# Redesigning a nanobody against a peptidyl-prolyl cis-trans isomerase

The target was a peptidyl-prolyl cis-trans isomerase from Gammaproteobacteria.

Target sequence: MNIKYPALILCAILAQSPLTATAFTHTPTHSTTSGLTYRIIQDGHGKKPALHDEVEILFTSYNAKGEVLEGTLNGVPVILPVSEMFTGLKESLLLMPVGATYEFDIPTHLGYQEEGKSGRQAAKYRIELLRINP

Starting nanobody, numbered sequentially: QVQLQESGGGLVEAGGSLRLSCLGSGLTSKLAEMGWFRQAPGKEREFVASIIVSRGQTNYADSVKGRFTISRDNAKNTVYLQMSSLKPEDTAVYYCAGLRRLGSYVWGQGTQVTVSS

All structures and outcomes below were computed predictions, not measurements.

## Mutant 1

With L27V, R101L, G103F and S104N, the binder's predicted engagement with the target was impaired. In CDR3, Phe103 reached a hydrophobic pocket, including target Phe59, Leu80, Leu89 and Tyr125, that glycine had scarcely approached. However, Leu101 gave up a salt bridge to target Glu84, Asn104 lost a hydrogen bond to target Glu70, and Val27 left target Glu115. The pose shifted, and these losses may have outweighed the new packing. The starting sequence remained the working design.

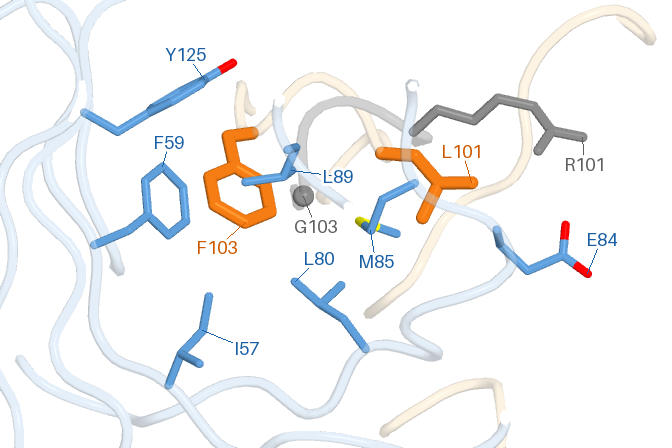
G103F and R101L with target Phe59, Leu80, Glu84 and Tyr125, showing old side chains in gray, new ones in orange and target residues in blue. Throughout, dashed lines are the polar contacts of just the one model drawn; some don't hold up in repeat predictions, and the text doesn't count them.

## Mutant 2

Bearing L27H and Y105R, the binder was predicted to bind much less strongly. His27 hydrogen-bonded to target Glu115, while Arg105 exchanged packing against target Val78 for a salt bridge to target Glu70. Binder Arg55 also switched its salt bridge from target Glu84 to Glu54. The new polar contacts perhaps could not replace the aromatic ring at 105.

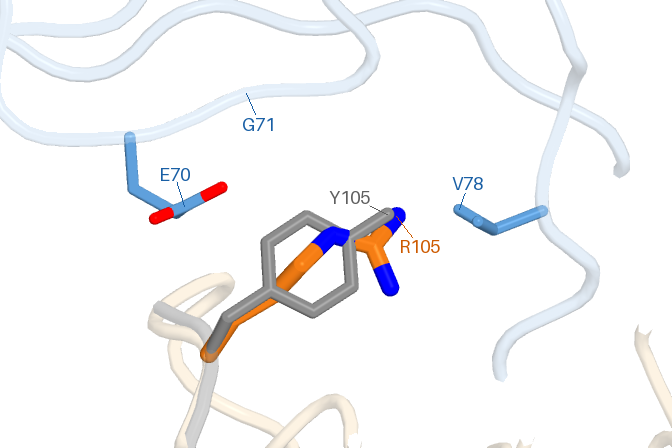
Y105R with target Glu70, Gly71 and Val78, the old binder superimposed on the new pose.

## Mutant 3

For predicted binding, L99I with S104K was highly detrimental, and no reliable complex emerged. Binder Leu99 had rested against target Leu80, Pro81 and Met85, and Ser104 had hydrogen-bonded to target Glu70. Isoleucine branches nearer the backbone than leucine and may have fitted that surface poorly.

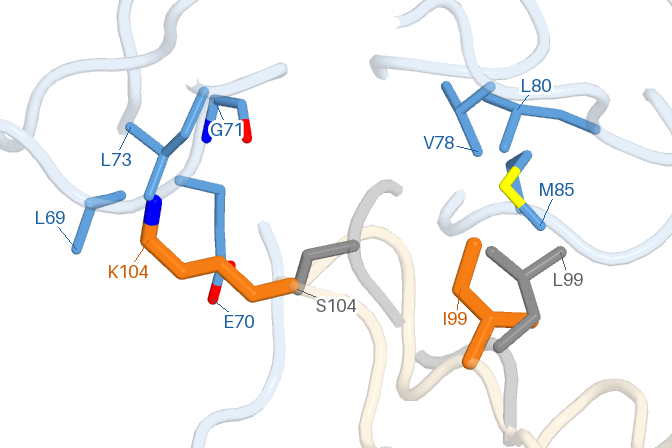
L99I and S104K placed on the earlier pose, with target Glu70, Leu80 and Met85.

## Mutant 4

The binder with S54D, R55D, N59A and R100E fell far short of the working design in prediction, and its placement was uncertain. Binder Ser54 and Arg55 had engaged target Glu84, Asn59 had hydrogen-bonded to target Glu54, and Arg100 had paired with target Glu70. New carboxylates facing this acidic surface were probably repelled.

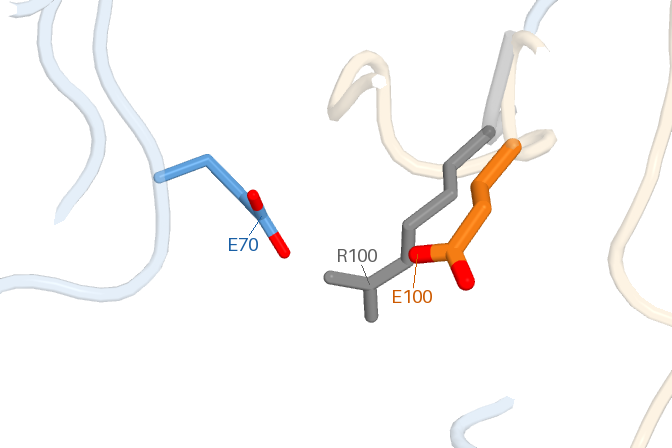
R100E placed on the earlier pose, with target Glu70.

## Mutant 5

According to the model, S54N, R55N, L99V and G103V probably impaired recognition severely, leaving no dependable pose. Asn55 lacked the charge that had paired with target Glu84, and Val99 offered less reach toward target Leu80 and Met85. Neither substitution could be blamed separately.

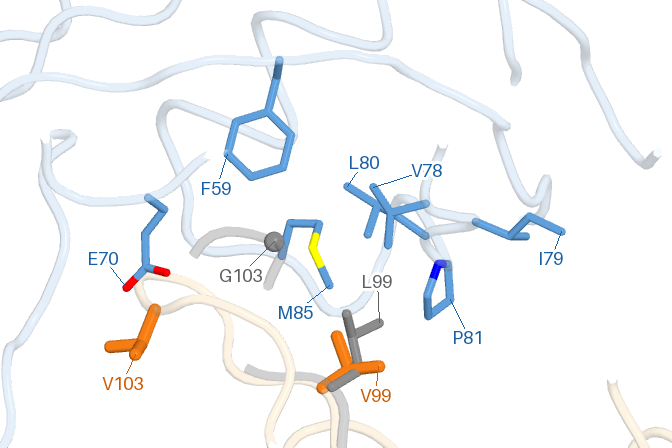
L99V and G103V placed on the earlier pose, with target Phe59, Leu80 and Met85.

## Mutant 6

Prediction placed V53L, L102D, G103L and S104K above the working design. Leu103 occupied the pocket formed by target Phe59, Leu80, Leu89 and Tyr125, a plausible source of the gain. Asp102 kept its predecessor's packing on target Phe86 and Tyr112 and backbone hydrogen bond to Tyr125, despite lying near the like-charged Glu114. Binder Leu53 made no lasting contact, and Lys104 only grazed target Glu70.

The pose shifted, bringing binder framework residues Phe37 and Arg45 against target Leu73 and Asn74. This mutant became the working design.

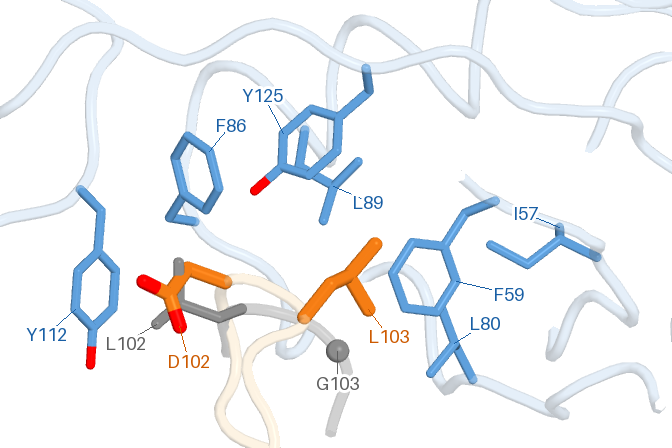
L102D and G103L with target Phe59, Leu80, Phe86, Leu89, Tyr112 and Tyr125.

## Mutant 7

When the binder took on R101V and Y105W, its predicted engagement was enhanced. Val101 traded arginine's polar bonds to target Glu84 for packing against Glu84, Met85 and Tyr112, while binder Lys30 took over the salt bridge. Tyr105 had leaned on target Glu70; the larger Trp105 covered target Leu73 and Val78 and hydrogen-bonded to the Gly71 backbone. Broader nonpolar contact probably helped, and both substitutions entered the working design.

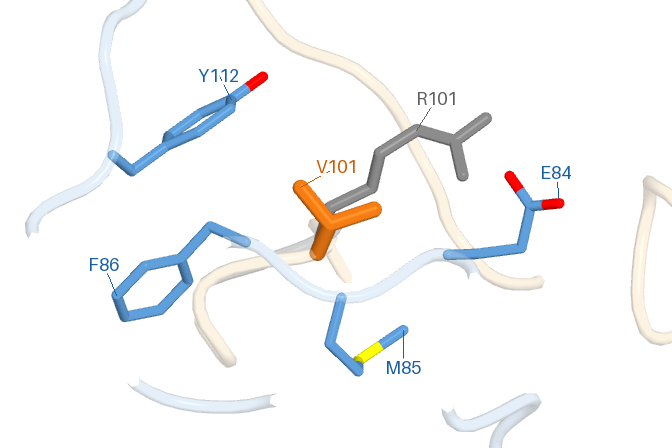
R101V with target Glu84, Met85, Phe86 and Tyr112.

## Mutant 8

Carrying A32T, V101I, D102I and L103Y, the binder was expected to bind far more weakly. Thr32 gained packing on target Leu80, the two isoleucines largely preserved existing contacts, and Tyr103 touched more of the pocket than leucine had, including target Ile57 and Met85. Burying its hydroxyl may have been costly, but the contacts did not clearly explain the decline.

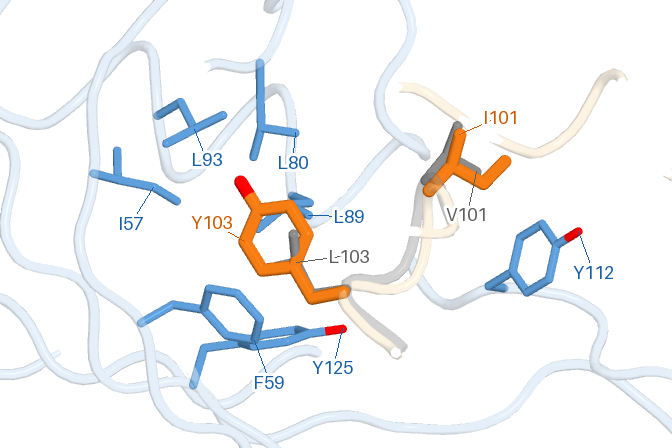
L103Y and V101I with target Ile57, Phe59, Leu89, Tyr112 and Tyr125.

## Mutant 9

In terms of modelled binding, K30P, A32Q, R100F and L103I were strongly detrimental. Pro30, having neither a charge nor a backbone NH, lost lysine's bonds to target Glu84 and Tyr112. Phe100 gave up a salt bridge to target Glu114 and found no stable partner. Ile103 stayed in the pocket and Gln32 met target Met85, so the lost polar bonds were a possible cause.

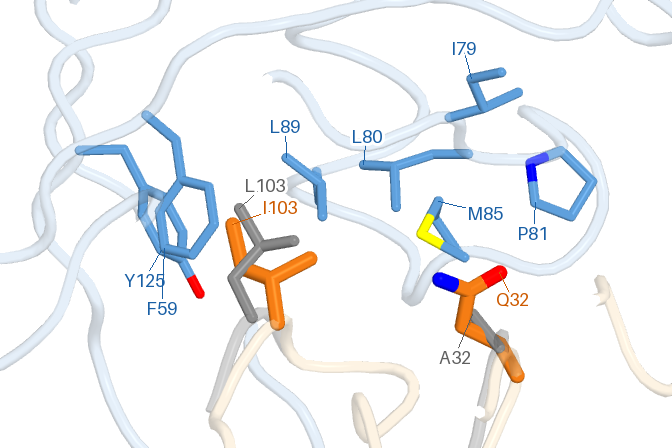
L103I and A32Q with target Phe59, Leu80, Met85, Leu89 and Tyr125.

## Mutant 10

The binder with T28L, V101F and D102T was predicted to underperform the working design. Leu28 lost a backbone hydrogen bond to target Glu115, Phe101 exchanged target Tyr112 for Pro81, and Thr102 no longer packed on target Phe86. The pose shifted, suggesting that CDR3 sat less well against the target's aromatic residues.

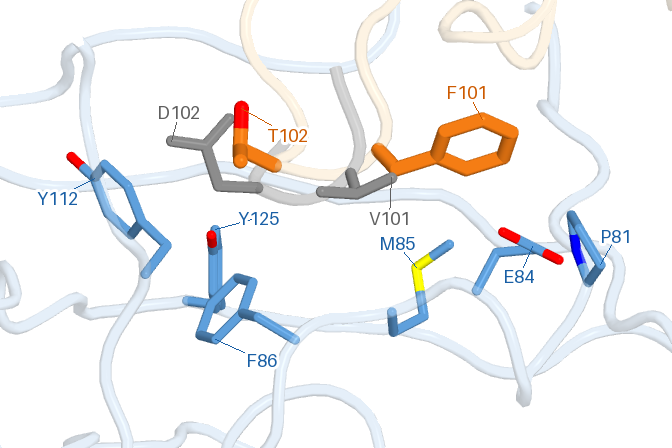
V101F and D102T with target Pro81, Met85, Phe86 and Tyr112.

## Mutant 11

The model indicated that T28R, S54L, R55P and L103D greatly impaired recognition, with no trustworthy placement. In CDR2, Arg55 had formed a salt bridge to target Glu54 and hydrogen bonds to target Ser83 and the His52 backbone, none of which proline's side chain could supply. Asp103 also put a charge where leucine had occupied the hydrophobic pocket. Either change could have sufficed.

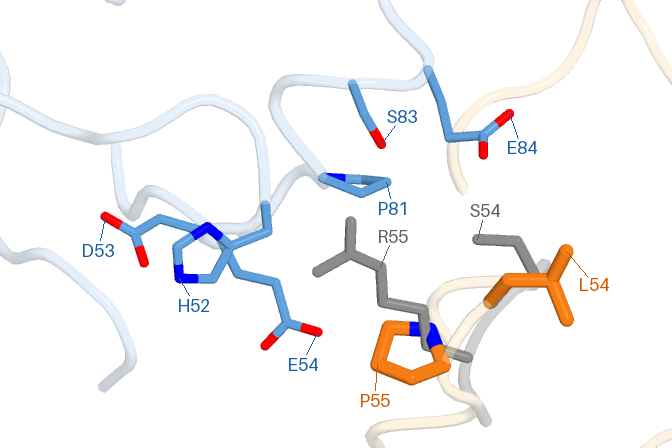
S54L and R55P placed on the earlier pose, with target His52, Glu54, Ser83 and Glu84.

## Mutant 12

D102E with L103K ranked far below the working design in prediction and gave no reliable pose. Glu102 lengthened an acidic side chain beside target Phe86 and Tyr112. The likelier problem was Lys103, whose charge would be costly to bury among target Phe59, Leu89 and Tyr125.

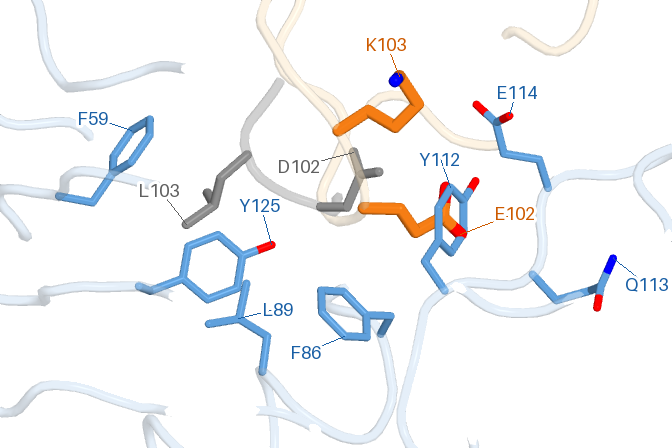
L103K and D102E placed on the earlier pose, with target Phe59, Phe86, Leu89 and Tyr112.

## Mutant 13

On taking up L99N and L103I, the binder's predicted engagement was severely impaired, and its position became uncertain. Leu99 had packed against target Phe59, Val78 and Leu80, a nonpolar surface ill suited to an amide. Ile103 had entered the pocket in mutant 9, so suspicion fell more on Asn99, although that mutant had also fared badly.

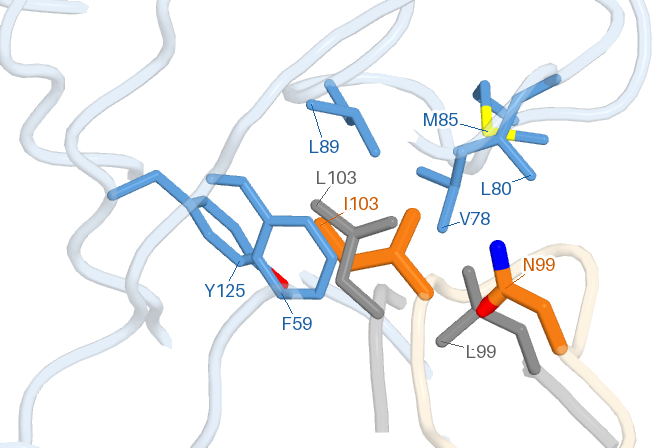
L103I and L99N with target Phe59, Val78, Leu80 and Leu89.

## Mutant 14

Bearing S54K and D102V, the binder had much weaker predicted binding. Lys54 added a salt bridge to target Glu84 and a hydrogen bond to Ser83, and Val102 retained aspartate's contacts. Binder Thr28 and Lys30 lost their bonds to the target, so Lys54 may merely have displaced Lys30 at Glu84. The size of the decline remained unexplained.

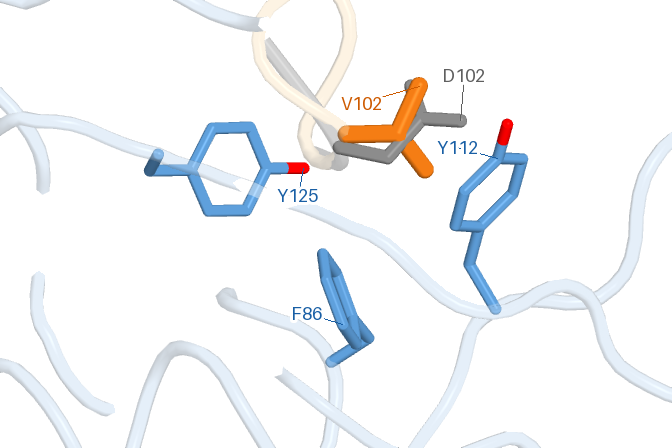
D102V with target Phe86, Tyr112 and Tyr125.

## Mutant 15

For computed binding, R55K, L99I, L103K and W105Y were highly detrimental, and no credible complex formed. Lys55 kept the charge but lacked arginine's multiple hydrogen-bonding groups, Ile99 reshaped a packing residue, and Tyr105 offered a smaller ring to target Leu73 and Val78. Lys103 again brought charge to the pocket, probably the most disruptive change.

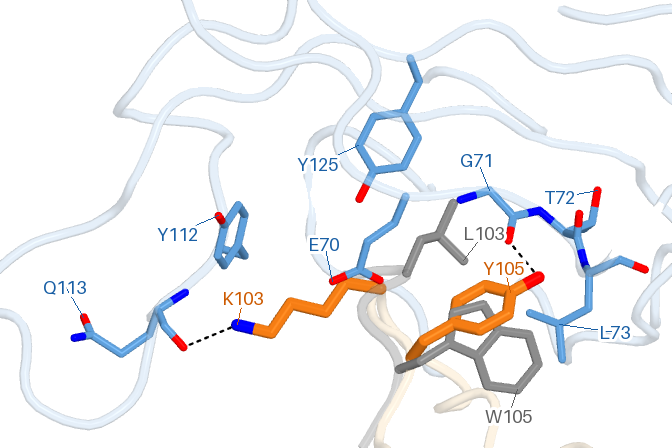
L103K and W105Y with target Gly71, Leu73, Tyr112 and Tyr125.

## Mutant 16

The binder with T28R and Q57Y trailed the working design in prediction. Tyr57 packed on target Ile79, which glutamine had only brushed. However, Arg28 lost the backbone bond to target Glu115, and binder Lys30 released target Glu84 and Tyr112. The new packing apparently did not compensate.

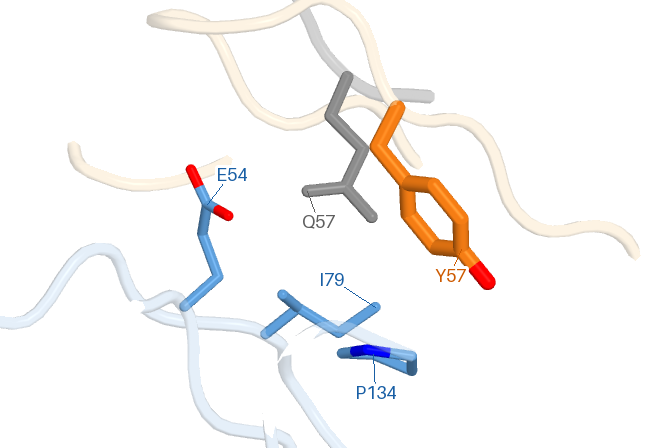
Q57Y with target Glu54, Ile79 and Pro134.

## Mutant 17

According to the model, E33F, Q57T and K104Y probably enhanced recognition. In CDR1, Phe33 replaced a carboxylate beside target Leu80 with a ring that covered both Leu80 and Val78. Thr57 hydrogen-bonded to target Glu54, and Tyr104 packed on target Glu70, contacts their predecessors had barely made. Binder Trp105 also gained a backbone bond to target Glu70.

Binder Thr28 and Lys30 lost their bonds here too, so those bonds seemed dispensable and were an incomplete explanation for earlier declines. All three substitutions joined the working design.

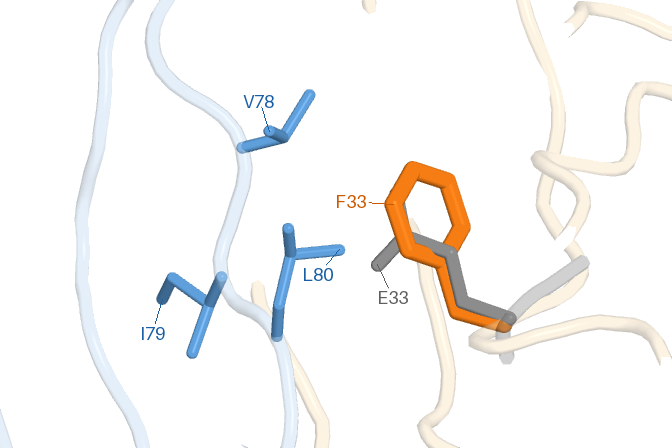
E33F with target Val78, Ile79 and Leu80.

## Mutant 18

Prediction placed L27R with V101W about level with the working design. Trp101 added target Phe86 to valine's contacts with Met85 and Tyr112. Arg27 only skimmed target Glu115, where leucine had packed, and binder Arg100 lost its salt bridge to target Glu114. Gains and losses may have cancelled, and the working design was retained.

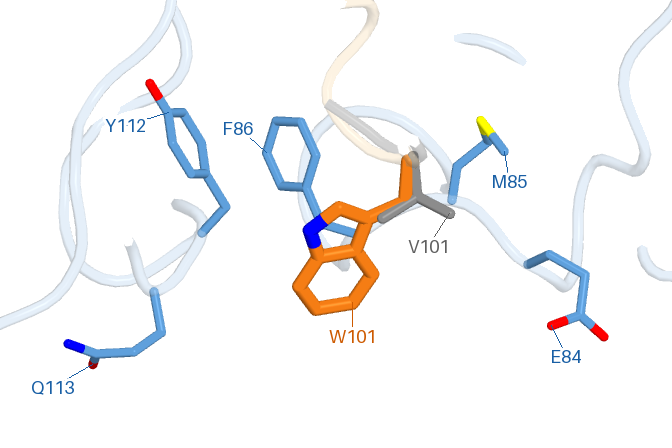
V101W with target Met85, Phe86 and Tyr112.

## What the predictions favored

Mutant 17 was the best design, with a confidently modelled interface and much better predicted binding than the start. It carried E33F, V53L, Q57T, R101V, L102D, G103L, S104Y and Y105W.

Final sequence: QVQLQESGGGLVEAGGSLRLSCLGSGLTSKLAFMGWFRQAPGKEREFVASIILSRGTTNYADSVKGRFTISRDNAKNTVYLQMSSLKPEDTAVYYCAGLRVDLYWVWGQGTQVTVSS

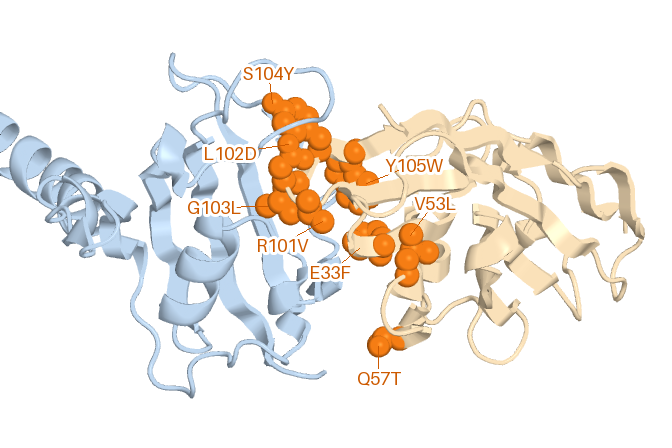
The final complex, with the target pale blue, the binder pale orange and side chains differing from the start as orange spheres.

Because substitutions always came in groups, individual preferences remained inferences. The predictions favored a nonpolar center: binder Leu103 among target Phe59, Leu89 and Tyr125, with Leu99 and Phe33 covering the neighboring Val78 and Leu80 surface. Binder Trp105 and the framework extended this packing to target Leu73. Position 101 suited a hydrophobic side chain against target Met85 and Tyr112, with room for valine or tryptophan. At 102, aspartate was accepted, and the backbone bond to target Tyr125 survived several side chains.

Around the acidic rim, the predictions favored binder Arg55 and Thr57 at target Glu54, Arg100 near target Glu114, and Tyr104 against target Glu70. They disfavored charge at 103, added acids facing the rim, and replacement of Leu99 or Arg55, even by close relatives. Extra salt bridges or bulkier side chains did not reliably improve predicted binding.